Mutating a minibinder against a poplar phloem protein

Our target is PHLOEM PROTEIN 2-LIKE A9-like, from Populus.

Target sequence: MSTSSEKSSKGAPEGSQPPPPKGAGSGSPDVRNARKEKPGEPKKDEKGSSEGTGGRRVFKPKELKICWQEENQFWSIPKEDGRPVELLEVCWLDVSGEMPVTKGKAYEVSFMLSMNTKDSFGWEVPVTVMARIGKKGKYERKEIDLSKLSEEVKEFPPDKCRIEFKSDENTKNDEETLYFGLYEVWTNKWKGGLRIHGAIVQEIPAGINDPPPN

Starting minibinder: QSLADFLALLARIERLSKQLKEPRRRWNRQWAGVDADEEDDDDDENAEARVTSKQFRAILLAMIRHQIRRFLQ

The two are predicted to dock like this:
């Protein structure tokens, strides 16, 4: 019984990465500056608000409504902010959000997604990104193909789901709610492995949708 | 104890069944133009978006069969 050929500690390719230093973390013992480097009071609590700048609103996963998120057999919800939620398996994919919007502007919606390629399945059916302003407006939708999504985070749809709150409706409402989501709720196909890093709604100024100038 | 495990399975199936009805009603109302109480057999203008009772039942059955399969291993 001599299965002792375990020398995996052979001088493996030592950092095959060429990461010449960008400096920052090099040699600076900053392990402590997160503790109490400032004797004064570090009123560093950001009033916490990185209001969207330039009309861009980024939704963290916890700001989205995720159907079945309470079921840990279906979703893996990390405790830390900054990590994506991961779909383990469902037949009803339903992730949504909403925000206030202003008449006369357009908005582009996308989701930041990646795939756990070691455990992905079921993405041969198309998935849909949808958006609507108000509860009675027409919706916009874009089908997306996640079957080739890699571990790299990408935005979907790549050309965005664009919707305009038109000012020509003679409506009295200058403000409304944009509803949007990522859906596959029509098949009994099990799907899993998707990671959701968040969603982005980018406001587009009214003049940007000028058509070709003919 | 195996009896407790079986009773937990039944409770989970009952919970999942109840939990799935509301998302479908909300989705149809939000996107398909159907009131929450009239979910079946409406030929509305947004019929393509609608989640029909047949589709919903297929999804629910798939989820229930999945729970039973995991219980039986």
């Amino acid at each position: 019984m001599s299965t002792s050929s375990e020398k995996s500690s052979k001088g493996a390719p030592e950092g095959s990465q060429p990461p010449p230093p960008k400096g920052a973390g090099s040699g600076s013992p900053d392990v402590r500056n997160a503790r109490k480097e400032k004797p004064g009071e570090p009123k560093k609590d950001e009033k916490g608000s990185s209001e969207g700048t330039g009309g861009r609103r980024v939704f963290k996963p916890k700001e989205l409504k995720i159907c079945w998120q309470e079921e840990n057999q279906f979703w893996s919800i990390p405790k830390e902010d900054g990590r994506p939620v991961e779909l383990l398996e469902v037949c009803w994919l339903d992730v949504s959000g909403e925000m206030p919007v202003t008449k006369g502007k357009a908005y582009e919606v996308s989701f930041m997604l990646s795939m756990n390629t070691k455990d992905s399945f079921g993405w041969e059916v198309p998935v849909t990104v949808m958006a609507r302003i108000g509860k009675k407006g027409k919706y916009e939708r874009k089908e997306i193909d996640l079957s080739k999504l890699s571990e790299e985070v990408k935005e979907f749809p790549p050309d965005k789901c664009r919707i305009e709150f038109k000012s020509d409706e003679n409506t009295k409402n200058d403000e409304e709610t944009l509803y949007f989501g990522l859906y596959e709720v029509w098949t009994n196909k099990w799907k899993g492995g998707l990671r959701i890093h968040g969603a982005i709604v980018q406001e587009i100024p009214a003049g940007i949708n000028d058509p070709p100038p003919n | 104890q195996s009896l407790a495990d079986f009773l937990a399975l039944l409770a989970r199936i009952e919970r999942l069944s109840k939990q799935l009805k509301e998302p479908r009603r909300r989705w149809n109302r939000q996107w398909a133009g159907v009131d929450a109480d009239e979910e079946d057999d409406d030929d509305d203008e947004n019929a393509e978006a609608r989640v029909t009772s047949k589709q919903f039942r297929a999804i629910l059955l798939a989820m229930i069969r999945h729970q039973i399969r995991r219980f039986l291993q």

All structures and binding effects here are predicted by computer, not measured.

We begin with Arg15→Asn + Val51→Gln. On the binder's first helix, Arg15 forms a salt bridge with target Glu71, while Val51, in the binder's loop, rests against target Trp92 and Val185. Predicted affinity is much lower, and the starting design remains our baseline. The variant has no reliable docked position. Losing a charge pair and putting an amide against a nonpolar patch could both contribute.

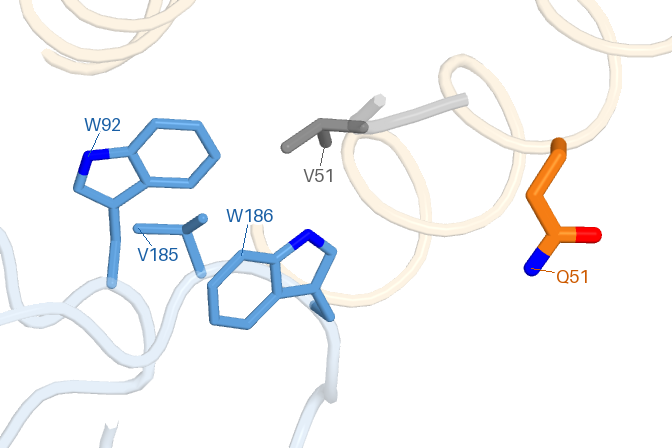
Val51→Gln overlaid on the earlier pose near Trp92, Val185 and Trp186, with the old side chain gray, the new one orange and target residues blue. Only one of the repeated predictions is pictured each time, with dashes for its possible hydrogen bonds; the text follows the consensus of the predictions, so the two can differ.

Next comes Gln19→Thr + Leu20→Gln, in the first helix. Both original residues touch target Trp68, and Leu20 also reaches Trp92. The variant has lower predicted affinity. Thr19 only grazes Trp68, and Gln20 finds no lasting partner. A shorter side chain and a more polar one probably cover these tryptophans less well.

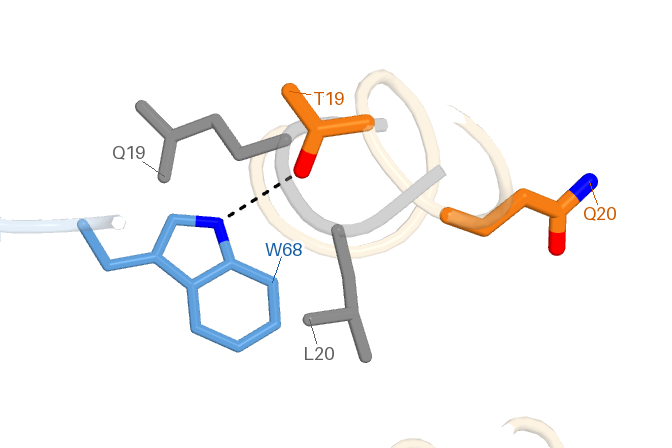
Gln19→Thr + Leu20→Gln beside target Trp68.

Now consider Leu16→Arg + Val51→Ile. The first helix's Leu16 lies against target Trp68, Glu71 and Phe74, and Val51 against Trp92 and Val185. Predicted affinity comes out lower. Ile51 keeps valine's partners, but the binder shifts, and Arg16 leaves Trp68 and pairs with Glu71 in place of Arg15. The design seems to trade one salt bridge for another while giving up nonpolar contact.

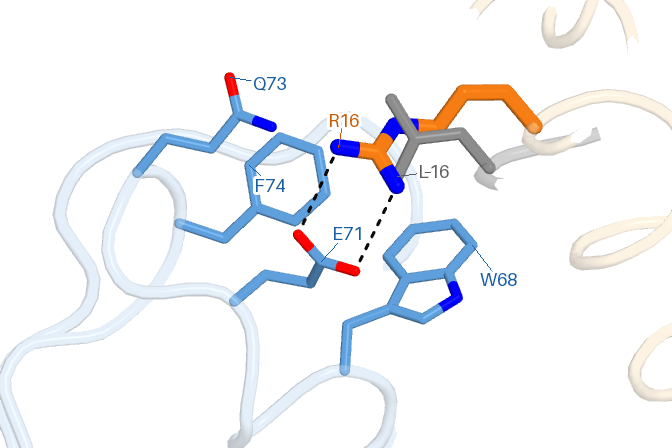
Leu16→Arg among target Trp68, Glu71, Gln73 and Phe74.

In Trp31→Ile + Asn46→Met, the old residues play very different roles. Trp31, on the first helix, nestles among target Met130, Ala131, Arg132, Tyr139, Tyr179, Phe180 and Tyr183, and hydrogen-bonds to Tyr183. The loop's Asn46 merely brushes Tyr139. Here predicted affinity is lower. Met46 is just as peripheral, while Ile31 retains only Met130 and Tyr139. The likely cost is the tryptophan, since isoleucine offers neither its broad ring nor its hydrogen bond.

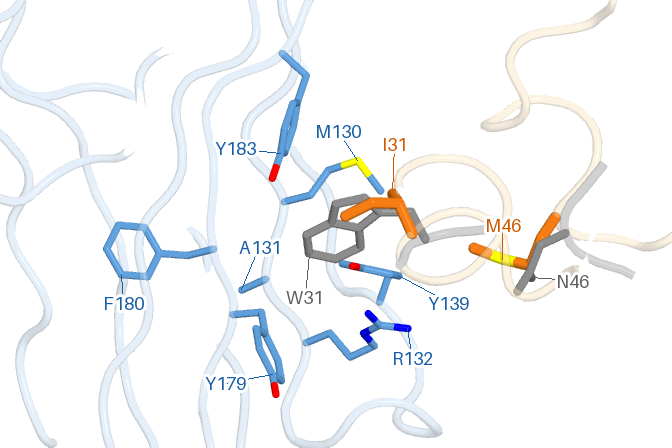
Trp31→Ile + Asn46→Met with target Met130, Arg132, Tyr139, Tyr179 and Tyr183.

Leu20→Asp + Ile59→Val changes both helices. Leu20 covers target Trp68 and Trp92, while Ile59, on the second helix, meets Cys91, Trp92, Thr187 and Asn188. The result is lower predicted affinity. The pose moves, Val59 no longer reaches Thr187, and Asp20 makes no stable contact. Like glutamine earlier, aspartate is plausibly too polar for this spot.

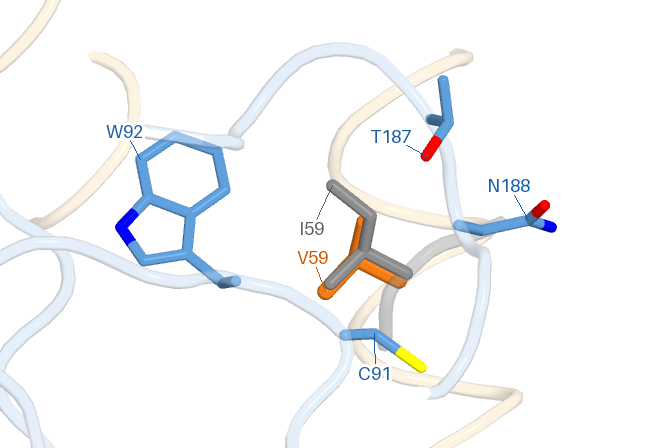
Ile59→Val near target Cys91, Trp92, Thr187 and Asn188.

Then we have Ala49→Leu + Ile59→Val. The loop's Ala49 touches target Tyr139 and makes a backbone hydrogen bond with Trp186, and Ile59 sits by Trp92 and Thr187. Against the baseline, predicted affinity is lower. Leu49 adds contact with Met130 but loses the hydrogen bond, and Val59 again misses Thr187. The binder's Leu16, Leu20 and Arg24 also lose tryptophan contacts, so the altered sizes may disturb how the whole binder sits.

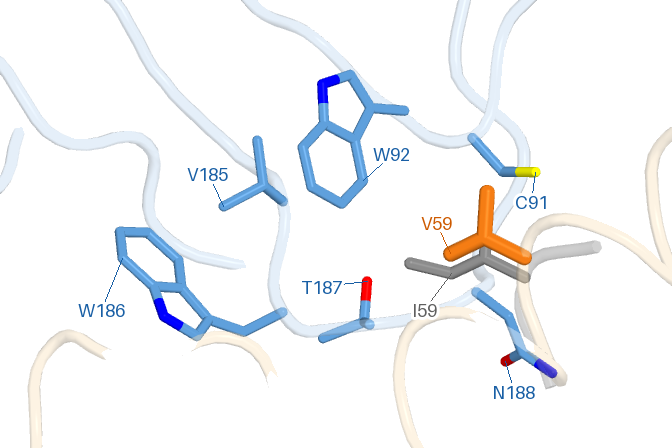
Ile59→Val with target Cys91, Trp92 and Val185 through Asn188.

Take Gln19→Ile + Arg50→Phe. Gln19 leans on target Trp68, and Arg50, in the loop, skims Trp186. This pair gives lower predicted affinity. The new residues make much the same contacts, but the binder shifts, separating its Leu16 from Trp68 and its Gln30 from Tyr179. Extra hydrophobicity apparently buys no useful packing here.

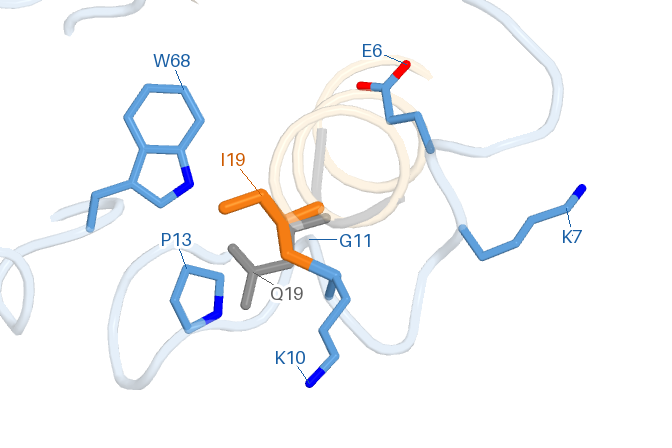
Gln19→Ile with target Trp68, Lys10, Gly11 and Pro13.

We turn to Leu16→His + Gln67→Trp. Leu16 occupies the target patch around Trp68 and Phe74, and Gln67, on the second helix, hydrogen-bonds to target Gln73. Predicted affinity is lower for this variant. Trp67 touches Gln73 without that bond, His16 has no consistent partner, and the binder's Arg15 loses its salt bridge. A polar ring may be a poor substitute for leucine on this patch.

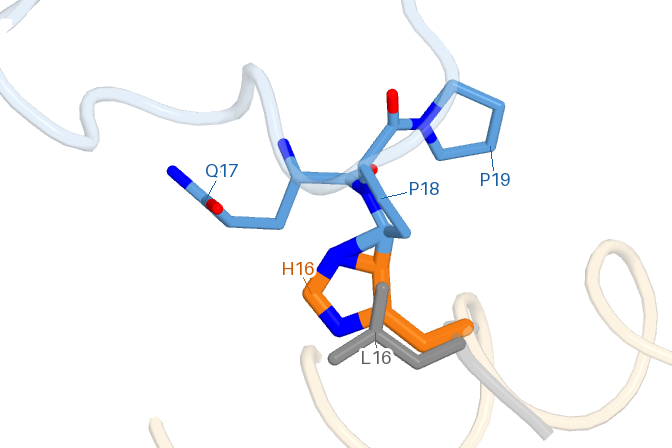
Leu16→His with target Gln17, Pro18 and Pro19.

Leu16→Val + Val51→Glu replaces the leucine against target Trp68 and Phe74 and the valine against Trp92 and Val185. We get a far lower predicted affinity, with no dependable pose from which to read contacts. Both variants with a polar residue at binder position 51 fare this way, whereas the isoleucine variant still docks. That suggests a need for nonpolar character, though each carries another mutation.

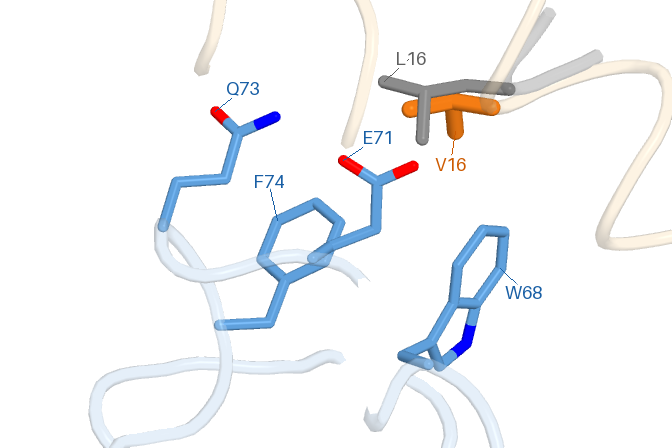
Leu16→Val by target Trp68, Glu71, Gln73 and Phe74.

With Trp31→Lys + Gln67→Val, we alter the ring in the target's pocket around Met130 and Tyr183, along with the amide bonded to Gln73. Predicted affinity ends up lower. Lys31 forms a salt bridge with target Asp94, makes a backbone hydrogen bond with Tyr139 and touches Tyr183, while Val67 loses hold of the target. The new polar contacts probably cannot repay the lost ring packing and hydrogen bonds.

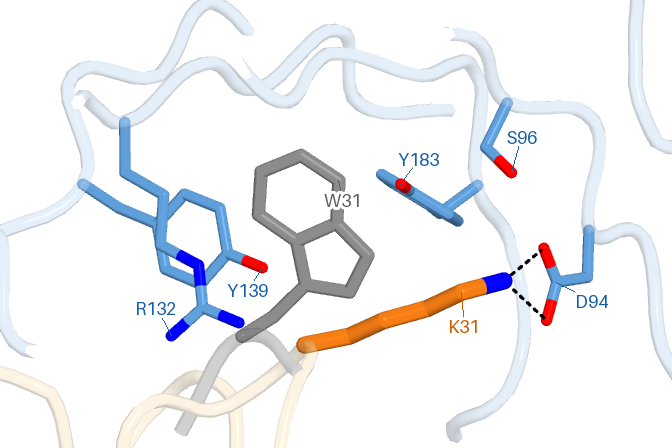
Trp31→Lys with target Asp94, Arg132, Tyr139 and Tyr183.

Gln55→Ile + Ile59→Phe lies within the second helix, where Gln55 contacts target Trp186 and Ile59 meets Cys91, Trp92, Thr187 and Asn188. The predicted affinity is lower than the baseline's. Ile55 stays on Trp186, and Phe59 gives up Thr187 while gaining Trp68 and a backbone hydrogen bond with Asn188. Meanwhile the binder's Leu16, Leu20 and Arg24 lose tryptophan contacts, so the larger ring may be crowding the first helix.

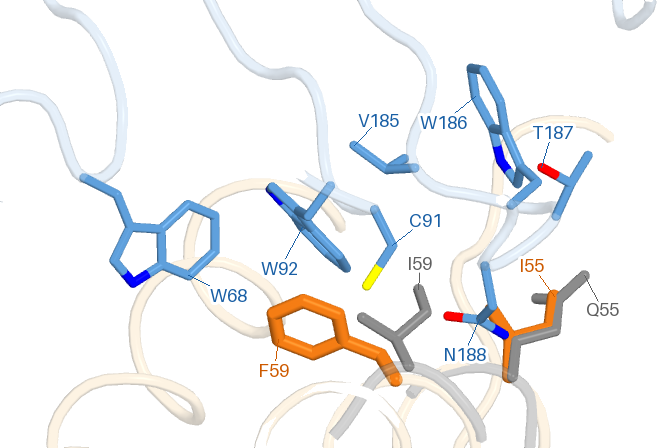
Gln55→Ile + Ile59→Phe with target Trp68, Cys91, Trp92, Trp186 and Asn188.

Now for Arg50→Lys + Arg70→Phe. Arg50 has only a glancing contact with target Trp186, and Arg70, near the end of the second helix, hydrogen-bonds to Gln73. Predicted affinity is essentially unchanged, and we keep the starting design. Lys50 remains marginal, and Phe70 has no regular partner. The lost bond, probably exposed to water, seems to contribute little.

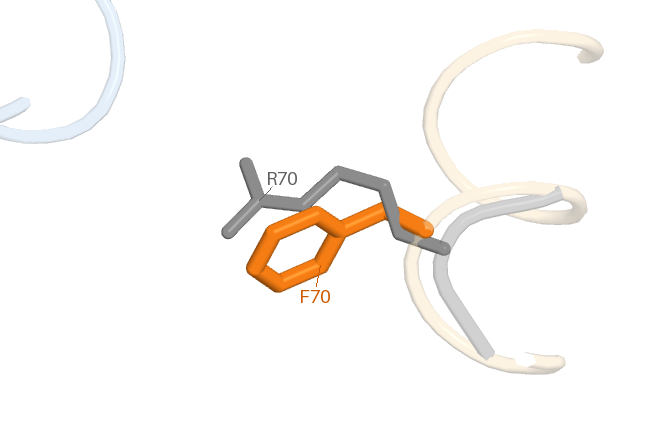
Arg70→Phe, with no target residue close enough to draw.

In Arg24→Tyr + His66→Asn, the first helix's Arg24 lies on target Trp92, and the second helix's His66 touches Trp190 and hydrogen-bonds to Glu89. Predicted affinity is higher, and this becomes the baseline. In a shifted pose, Tyr24 stays on Trp92, while Asn66 keeps Trp190 but lacks the Glu89 bond. An aromatic ring may suit Trp92 better than arginine does, although we cannot separate the two mutations.

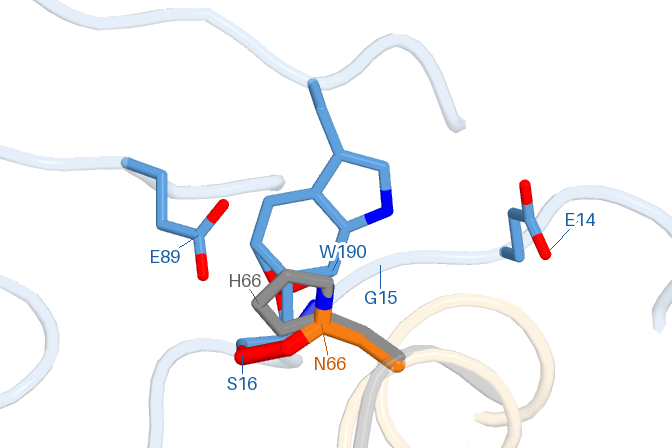
His66→Asn with target Glu89, Trp190 and Glu14 through Ser16.

On this baseline we try Gln19→Val + Leu60→Ser. Gln19 touches target Trp68, while Leu60, on the second helix, has no persistent target contact. The combination has lower predicted affinity and is set aside. Val19 still meets Trp68, but the binder moves and its Leu20 leaves Trp92. Valine, like threonine and isoleucine, branches close to the backbone, which may strain the helix. Ser60 remains off the target and might weaken the binder's own fold.

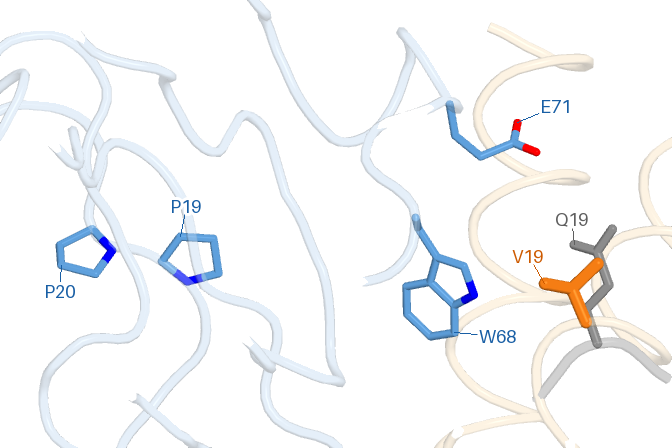
Gln19→Val near target Trp68, Glu71, Pro19 and Pro20.

Pro23→Ser + Trp27→His changes the middle of the first helix. Pro23 touches target Cys67 and Trp92, and Trp27 spans Trp92, Met130, Tyr183, Val185 and Trp186. This time predicted affinity is higher, and both mutations are kept. Ser23 retains proline's partners, His27 keeps just Tyr183 and Val185, and in the shifted pose the binder's Leu16 gains a backbone hydrogen bond with Trp68. Removing proline may relax the helix, or the smaller ring may let it settle, but the contacts alone do not decide this.

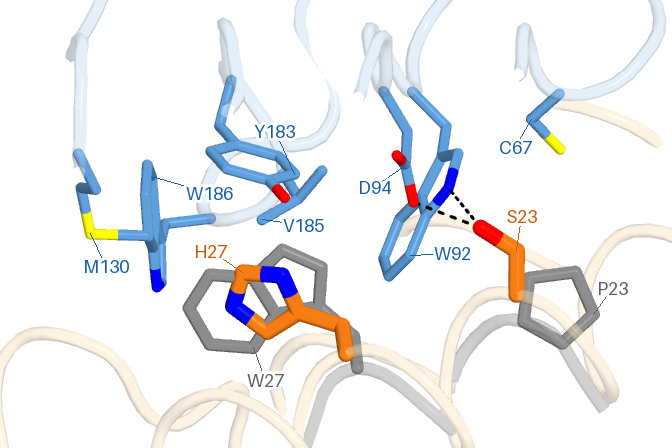
Pro23→Ser + Trp27→His with target Cys67, Trp92, Met130, Tyr183, Val185 and Trp186.

That variant is the best overall. It carries Pro23→Ser + Arg24→Tyr + Trp27→His + His66→Asn, with a confidently modelled interface and much higher predicted affinity than the starting design.

Final sequence: QSLADFLALLARIERLSKQLKESYRRHNRQWAGVDADEEDDDDDENAEARVTSKQFRAILLAMIRNQIRRFLQ

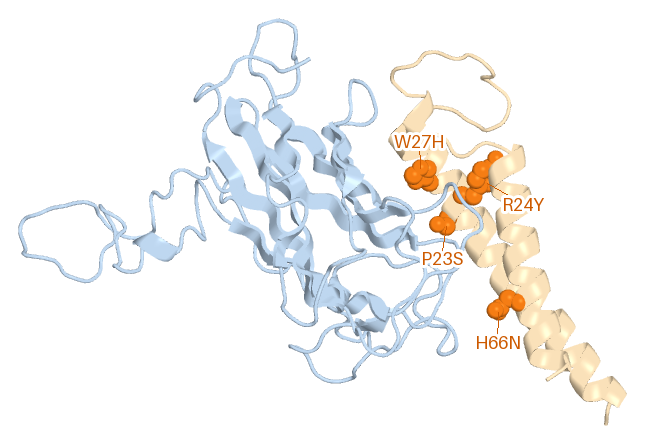
The final complex, with the target pale blue, the binder pale orange and the mutated side chains as orange spheres.

So what does this target want? Since mutations always come in pairs, each preference is an inference. The predictions favor nonpolar side chains of the right size on the target's aromatic surface: binder Leu16 against Trp68 and Phe74, Leu20 against Trp68 and Trp92, Val51 against Trp92 and Val185, and Ile59 by Cys91 and Thr187. They favor a large ring at binder position 31, where tryptophan fills the pocket and hydrogen-bonds to target Tyr183. Nearby on that helix, they favor Tyr24 on target Trp92, and serine with histidine at positions 23 and 27.

Polar contacts complete the final model. Binder Arg15 pairs with target Glu71, Gln67 bonds to Gln73, and Asn66 and Arg70 now both engage Glu89. In the binder's loop, Glu45 and Glu48 pair with target Lys138 and Arg141, and little Ala49 makes backbone hydrogen bonds with Tyr139 and Trp186. Binder positions 50 and 70 appear to have some latitude.

The predictions argue against polar or charged residues at binder positions 16, 20 and especially 51, against shrinking Trp31, against resizing Ile59, and against branching near the backbone at position 19.